# A minibinder's interface with an Hpt domain

The target is an Hpt domain-containing protein from Colwelliaceae.

Target sequence: MKNQNIDKVKLQLPGINYDIGVANVLGDDEIYQEIILMFYEDHSKDDENIQKAILRYDGDNCKRLVHTLKGVACSIGAMALFEQVKLLDIAINERREGDYQHLLEALKPEFNRVIKGIEIALINKM

Starting binder: SDEIEEAFDAFEEFLEENDDDPLADEAKAIVRRLRRRYRRIDDPGEAFELIEFLFELLEFLFERVRRRRQ

Folding the sequences together gives this model.
Amino acid sequence: MKNQNIDKVKLQLPGINYDIGVANVLGDDEIYQEIILMFYEDHSKDDENIQKAILRYDGDNCKRLVHTLKGVACSIGAMALFEQVKLLDIAINERREGDYQHLLEALKPEFNRVIKGIEIALINKM
Amino acid sequence: SDEIEEAFDAFEEFLEENDDDPLADEAKAIVRRLRRRYRRIDDPGEAFELIEFLFELLEFLFERVRRRRQ
Repeated sequence: MKNQNIDKVKLQLPGINYDIGVANVLGDDEIYQEIILMFYEDHSKDDENIQKAILRYDGDNCKRLVHTLKGVACSIGAMALFEQVKLLDIAINERREGDYQHLLEALKPEFNRVIKGIEIALINKM
Repeated sequence: SDEIEEAFDAFEEFLEENDDDPLADEAKAIVRRLRRRYRRIDDPGEAFELIEFLFELLEFLFERVRRRRQ
């Protein structure tokens, strides 16, 4: 595969800092694009799954889902999403259950922006 | 340094035990490329700063393969 087929300018992902994300994969643009696809496949429904965990009072699953989303958001360079998810992660660790719903609602716009951007980028690349 | 190489070894061994899974093949290719790039880092300070992120990435790839096999 030719490196010149990878257009860093074309990979404009709303809410994702490419330079941060690609540094996490040691500057390998092809690995980074694979990680973005894996993130979309594994995490595109995280907002729905976290919502279900809150409604079911499934604290263990909620904690795991939020902690994982926080880490992967940081890894791909989705720093604004990372900060919003971190607020919910903190509330969970402090057992402030009254804060869960509004913190999830607060992160949803940024989550949806990131997921939609990846979806569009993947369609256009095809 | 020794810890990340042990993590690479353990993860590659796990992937070899799951070599009939397309997700394991994909992960193996990524891990081998990352390992090669990691070993070429000349600056010890740069290598040290990346270790935490490399552990997180390896864990992400590991969980991806493990969840598929449930």

Every structure and outcome here is a computer prediction, not a laboratory measurement.

## The target's acidic patch and its surroundings

What happens with threonine in place of the binder's Arg33? The modelled interaction gets weaker. Arginine forms salt bridges with the target's Asp28, Glu30 and Glu34 and lies against Ile31. Short, neutral threonine probably cannot serve this acidic patch, and no reliable pose emerges.

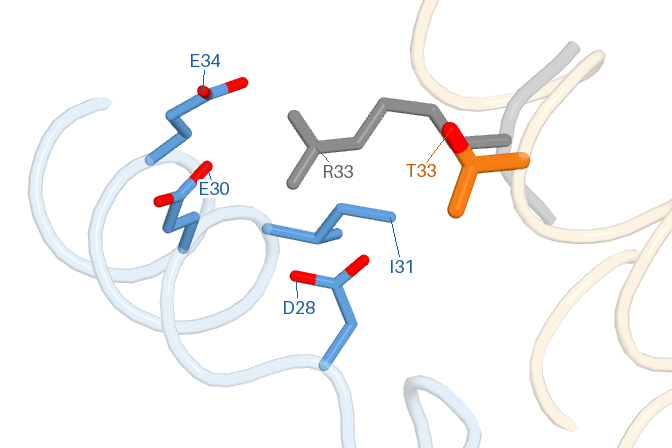
Threonine in place of Arg33, overlaid on the earlier pose near Asp28, Glu30, Ile31 and Glu34, with the old side chain gray, the new one orange and target residues blue. Dashes in these pictures mark polar contacts in a single prediction; a bond that most other predictions lack is treated as absent in the text.

What about glutamate in place of Arg33, tyrosine in place of Phe53 and asparagine in place of Arg64? The combination is computed to be unfavorable, and its placement is uncertain. Besides reversing a charge at the acidic patch, it alters the ring touching the target's Asn24 and removes an arginine paired with the target's Glu41 and Asp42. Any of these could contribute.

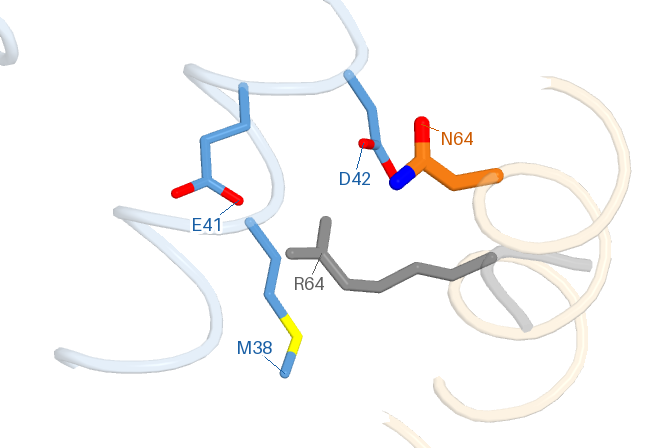
Asparagine in place of Arg64, overlaid on the earlier pose near the target's Met38, Glu41 and Asp42.

How does arginine fare in place of Glu26, on the binder's second helix? It is predicted to stabilize the complex. The glutamate rests on the target's Met38, close to the like charge of Glu34, whereas arginine forms salt bridges with Glu34 and Glu41. Turning repulsion into attraction likely explains the gain. This candidate becomes the template, the best design so far, on which further mutations are made.

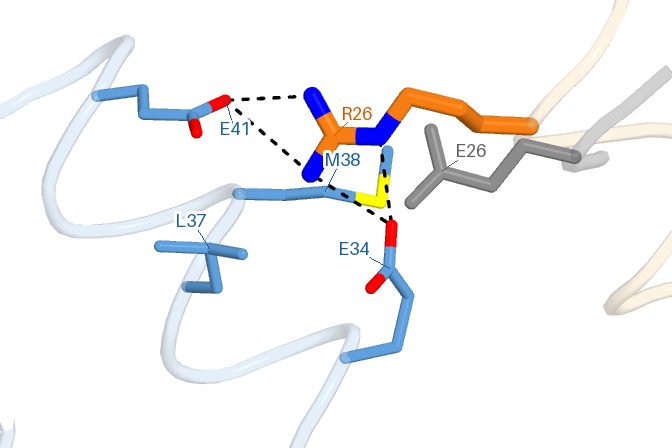
Arginine in place of Glu26, with the target's Glu34, Leu37, Met38 and Glu41.

Suppose the binder has lysine in place of Tyr38, leucine in place of Phe53 and histidine in place of Glu59? It is expected to be a much weaker binder. In the template, Tyr38 grazes the target's Leu26, Phe53 lies against Asn24, Val25 and Ser75, and Glu59 hydrogen-bonds to His67. With no dependable pose, we cannot tell which change matters most.

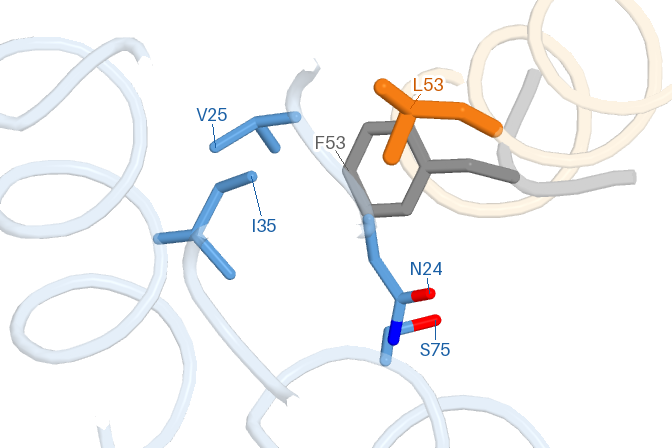
Leucine in place of Phe53, with the target's Asn24, Val25, Ile35 and Ser75.

What does glutamine do in place of Ala47, on the binder's third helix? The modelled interaction gets far weaker, with no clear docking position. The alanine has no lasting target contact, so contacts do not explain this; a larger side chain may crowd the binder's own helices.

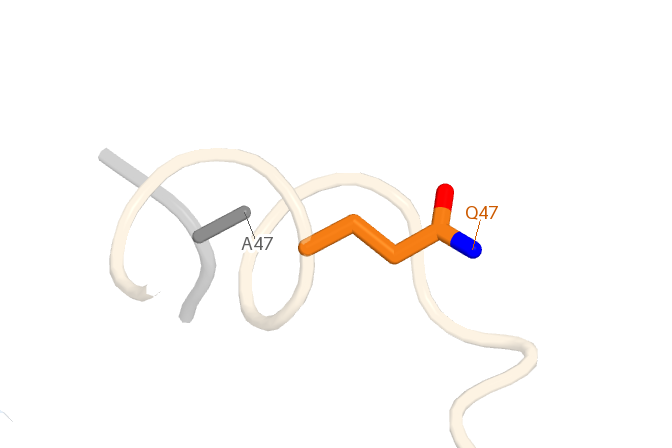
Glutamine in place of Ala47, with no target residue close enough to draw.

## Around the target's Leu26 loop

How about glutamine in place of the binder's Arg33? This is computed to be strongly unfavorable, leaving the pose unresolved. Glutamine is fairly long and polar, but cannot replace the salt bridges to the target's Asp28 and Glu30. Taken with threonine and glutamate, this suggests the position needs positive charge.

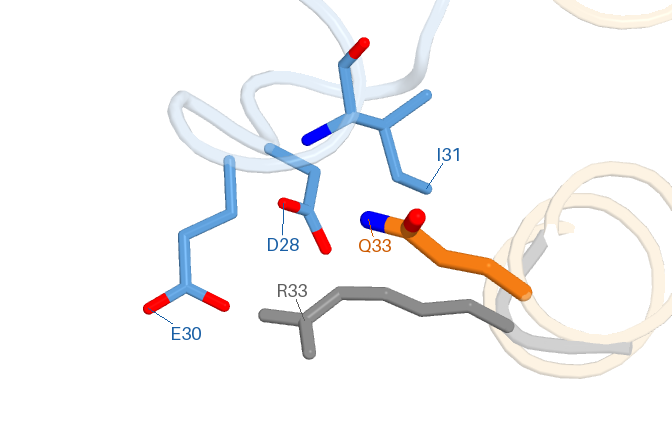
Glutamine in place of Arg33, overlaid on the earlier pose near the target's Asp28, Glu30 and Ile31.

And glutamate in place of Arg37, one turn along the binder's helix? It is predicted to destabilize the complex severely. Arginine hydrogen-bonds to the backbone of the target's Leu26 and rests against Leu26 and Asp28. No trustworthy pose remains, plausibly because glutamate cannot donate that bond and would repel Asp28.

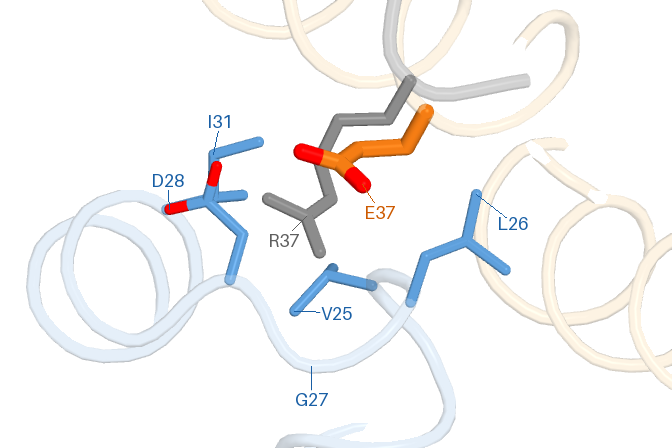
Glutamate in place of Arg37, overlaid on the earlier pose near the target's Val25, Leu26, Gly27, Asp28 and Ile31.

What follows from tyrosine in place of Leu34, leucine in place of Glu59 and aspartate in place of Glu63? This candidate is expected to be a weaker binder, with no settled pose. The template's Leu34 fits against the target's Val25 and Ile31, Glu59 bonds to His67, and Glu63 pairs with the target's Arg64 and hydrogen-bonds to Thr68. Crowding by tyrosine and lost polar bonds are both possible causes.

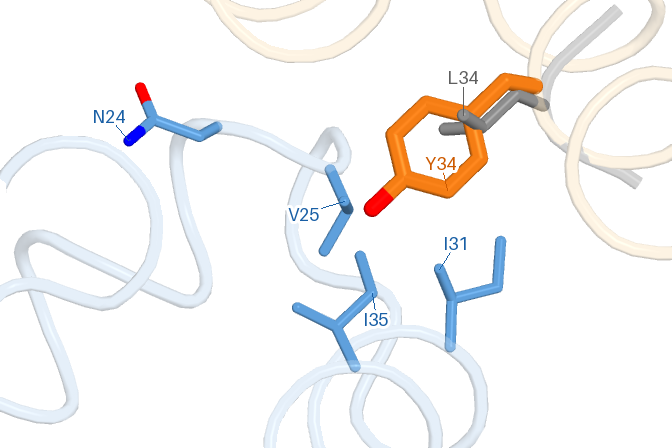
Tyrosine in place of Leu34, overlaid on the earlier pose near the target's Asn24, Val25, Ile31 and Ile35.

What comes of phenylalanine in place of the binder's Glu49? The modelled interaction gets stronger, making this the template. The glutamate has no steady partner, and the ring only brushes the target's Asn24. So faint a contact explains little; shedding negative charge near an acidic target may help.

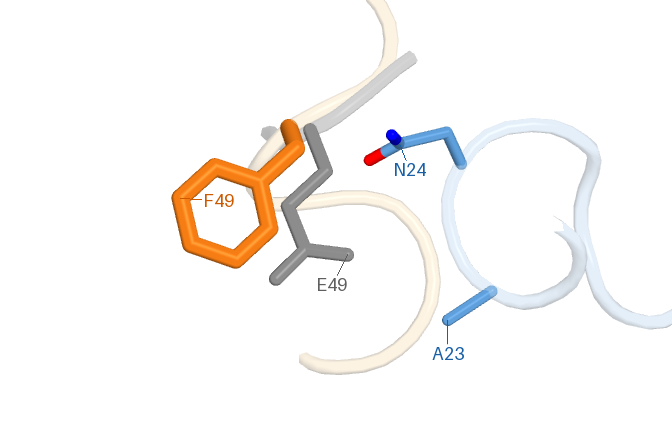
Phenylalanine in place of Glu49, with the target's Ala23 and Asn24.

## Along the binder's third helix

Does arginine in place of Phe62 matter? The predicted interaction is essentially unchanged, and the template stays. Neither side chain holds a contact with the target, which probably explains the tolerance.

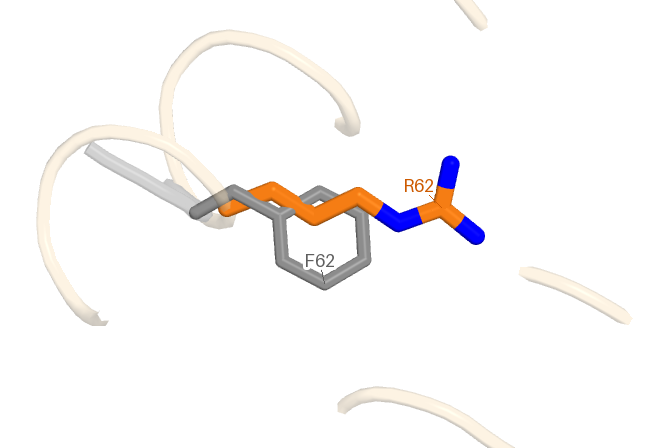
Arginine in place of Phe62, with no target residue close enough to draw.

What of aspartate in place of Glu56 with histidine in place of Arg64? The pair is computed to be favorable and enters the template. Aspartate keeps the contact with the target's Gly71, while histidine trades a salt bridge to the target's Asp42 for a hydrogen bond. The binder's Ile30 also reaches the target's Ile35. Shorter side chains may seat the helix better, but neither mutation is tested alone.

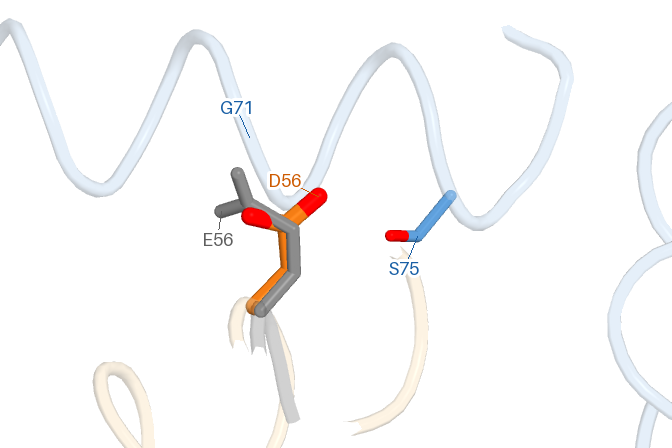
Aspartate in place of Glu56, with the target's Gly71 and Ser75.

How does the binder do with isoleucine in place of Phe53? The modelled interaction gets much weaker. The ring spans the target's Asn24, Val25, Ile35 and Ser75, while isoleucine reaches only Asn24. In this template, the smaller side chain apparently leaves that surface uncovered.

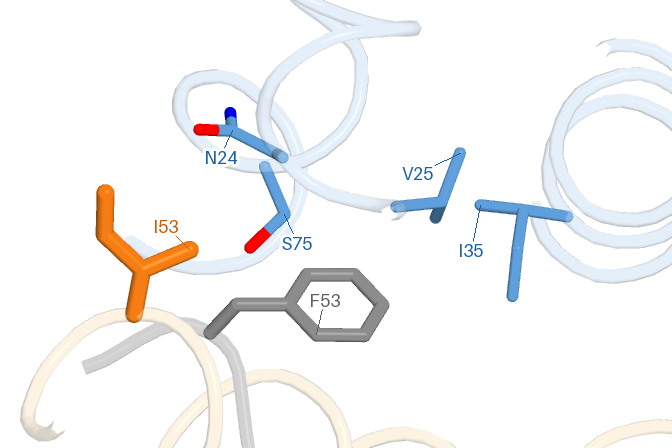
Isoleucine in place of Phe53, with the target's Asn24, Val25, Ile35 and Ser75.

And with alanine in place of Arg35 and serine in place of Ile51? These are predicted to destabilize the complex greatly. Neither position steadily touches the target before or after, yet the pose shifts and the binder's Arg26 loses its salt bridge to the target's Glu41. Perhaps the original residues support the binder's fold.

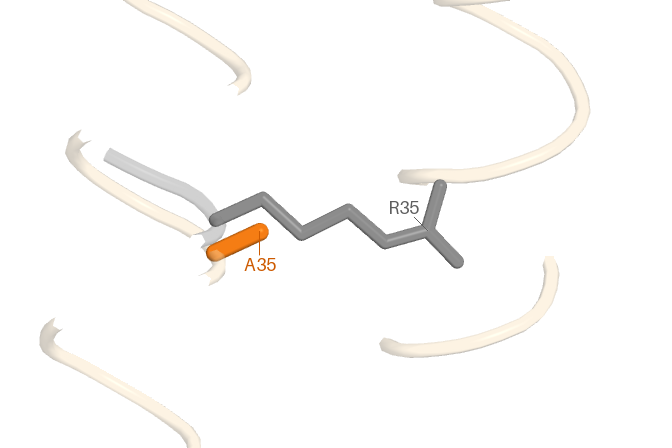
Alanine in place of Arg35, with no target residue close enough to draw.

What results from arginine in place of Leu50, isoleucine in place of Leu57 and phenylalanine in place of Val65? This is expected to be a stronger binder, and becomes the template. Leu50 only skims the target's Asn24 and Leu26, whereas arginine lies against Ala23 and Leu26. Position 57 moves from the target's Ile35 to Asn24 and Val25, and position 65 stays out of contact. Fuller coverage of this edge may outweigh losing the Arg26 bridge to the target's Glu41, though the credit cannot be divided.

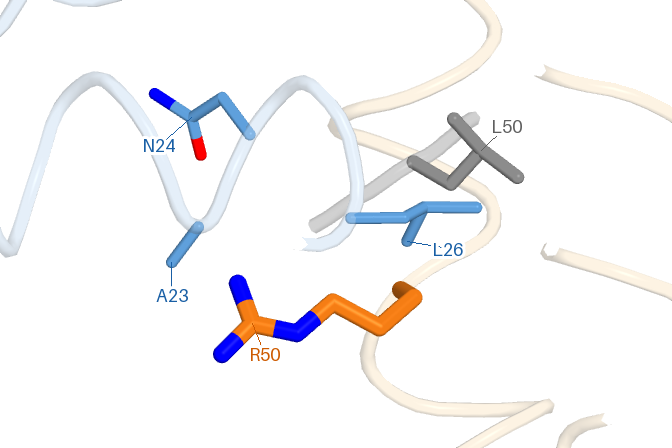
Arginine in place of Leu50, with the target's Ala23, Asn24 and Leu26.

What if the binder carries alanine in place of Phe60? The mutation is computed to be highly unfavorable. The ring nestles among the target's Ile35, Met38, Phe39 and Val72, while alanine scarcely reaches Thr68 and Val72. A methyl group presumably leaves this hydrophobic hollow mostly empty.

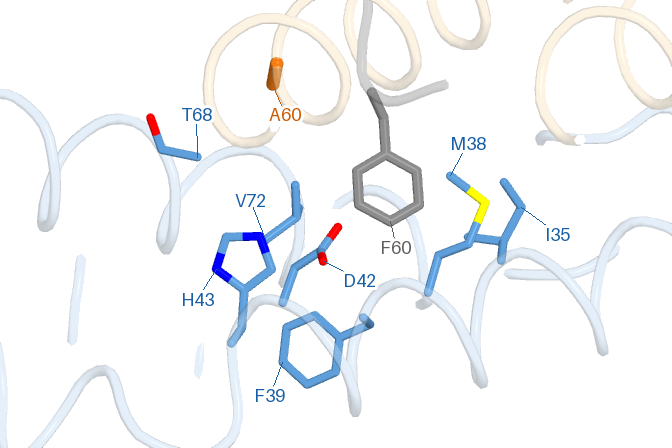
Alanine in place of Phe60, with the target's Ile35, Met38, Phe39, Asp42, His43, Thr68 and Val72.

## The target's Ala23 edge and Met38 face

How does lysine do in place of the binder's Arg50? The modelled interaction weakens. Lysine keeps the charge and the contact with the target's Leu26, but loses Ala23. Arginine's broad, flat tip therefore seems to offer something beyond charge.

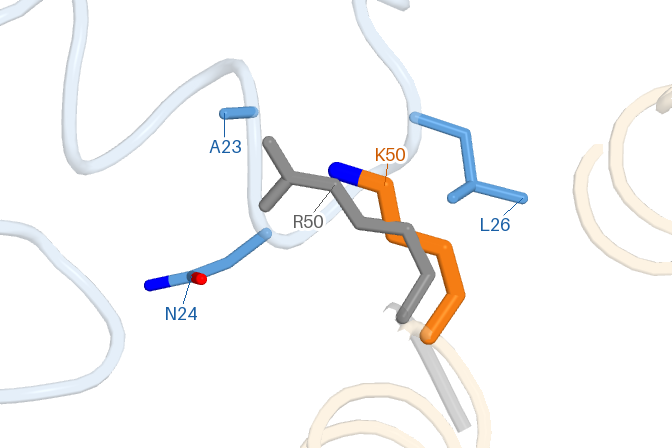
Lysine in place of Arg50, with the target's Ala23, Asn24 and Leu26.

And lysine in place of Arg50 alongside isoleucine in place of Glu12 and phenylalanine in place of Tyr38? This too is predicted to destabilize the complex. The contact with the target's Ala23 again disappears, position 12 remains without a partner, and either ring at 38 only grazes Leu26. Lysine alone could account for the decline.

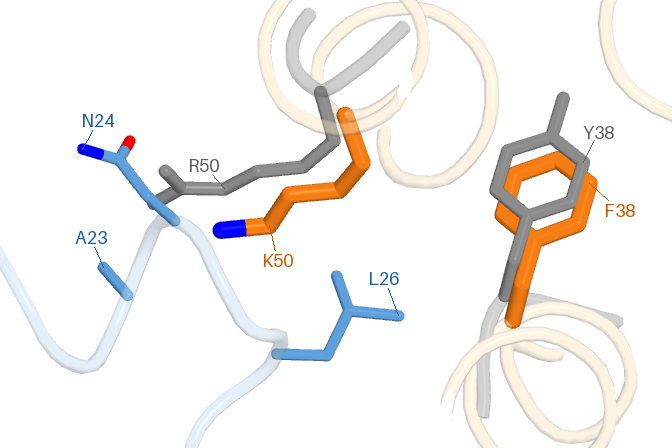
Lysine in place of Arg50 and phenylalanine in place of Tyr38, with the target's Ala23, Asn24 and Leu26.

What does leucine do in place of the binder's Ala27? It is computed to be favorable and joins the template. Alanine makes no steady contact, but leucine reaches the target's Met38. The added nonpolar contact seems to outweigh a lost salt bridge between the binder's Arg68 and the target's Glu41.

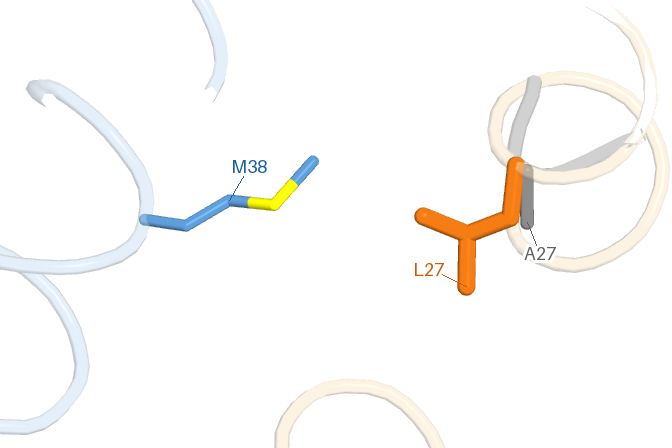
Leucine in place of Ala27, with the target's Met38.

What about phenylalanine in place of Tyr38, arginine in place of Phe49 and isoleucine in place of Phe53? The predicted interaction stays about level, so the template is kept. Position 38 still grazes the target's Leu26, 49 has no steady partner, and Arg50 slips off the target's Ala23. Why is isoleucine tolerated now? Here Phe53 touches only the target's Asn24, which isoleucine also reaches, so there may be less to lose, although the accompanying mutations could be compensating.

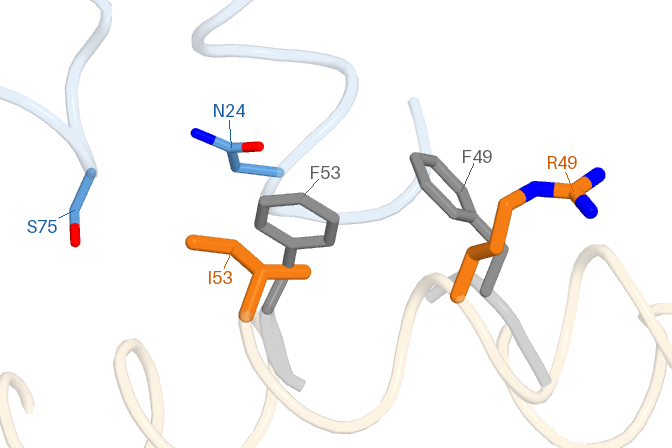
Isoleucine in place of Phe53 and arginine in place of Phe49, with the target's Asn24 and Ser75.

## What this target favors

The best design is the candidate that introduces Leu27, and it also carries Arg26, Phe49, Arg50, Asp56, Ile57, His64 and Phe65. Its interface is modelled with confidence, and it is expected to be a far stronger binder than the starting design.

Final binder: SDEIEEAFDAFEEFLEENDDDPLADRLKAIVRRLRRRYRRIDDPGEAFFRIEFLFDILEFLFEHFRRRRQ

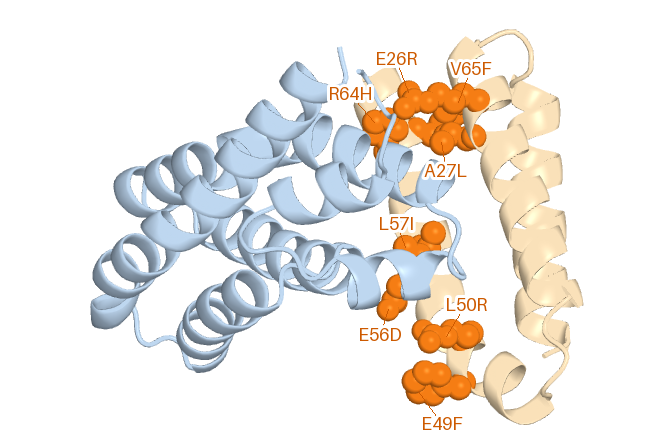
The final complex, with the target pale blue, the binder pale orange and side chains that differ from the start as orange spheres.

The predictions favor arginines at binder positions 26, 33 and 37, facing the target's Glu34, Glu30, Asp28 and Leu26 backbone. Beside them, they favor nonpolar packing: a large ring at 60 in the hollow by the target's Phe39, and leucine at 27 against Met38. The binder's Ile30, Leu34, Leu54 and Leu61 complete this surface, though none is tested alone.

At the edges, arginine is preferred to lysine at 50, against the target's Ala23 and Leu26. Ile57 by the target's Val25 and His64 by its Asp42 fit well, but are supported only in combination. Phenylalanine is the safer choice at 53, where its value seems to depend on its neighbors.

The predictions discourage acidic side chains facing the acidic patch, neutral replacements for Arg33 and shrinking Phe60. They also advise care away from the interface, since changing the binder's Ala47, or Arg35 and Ile51 together, is computed to be very costly.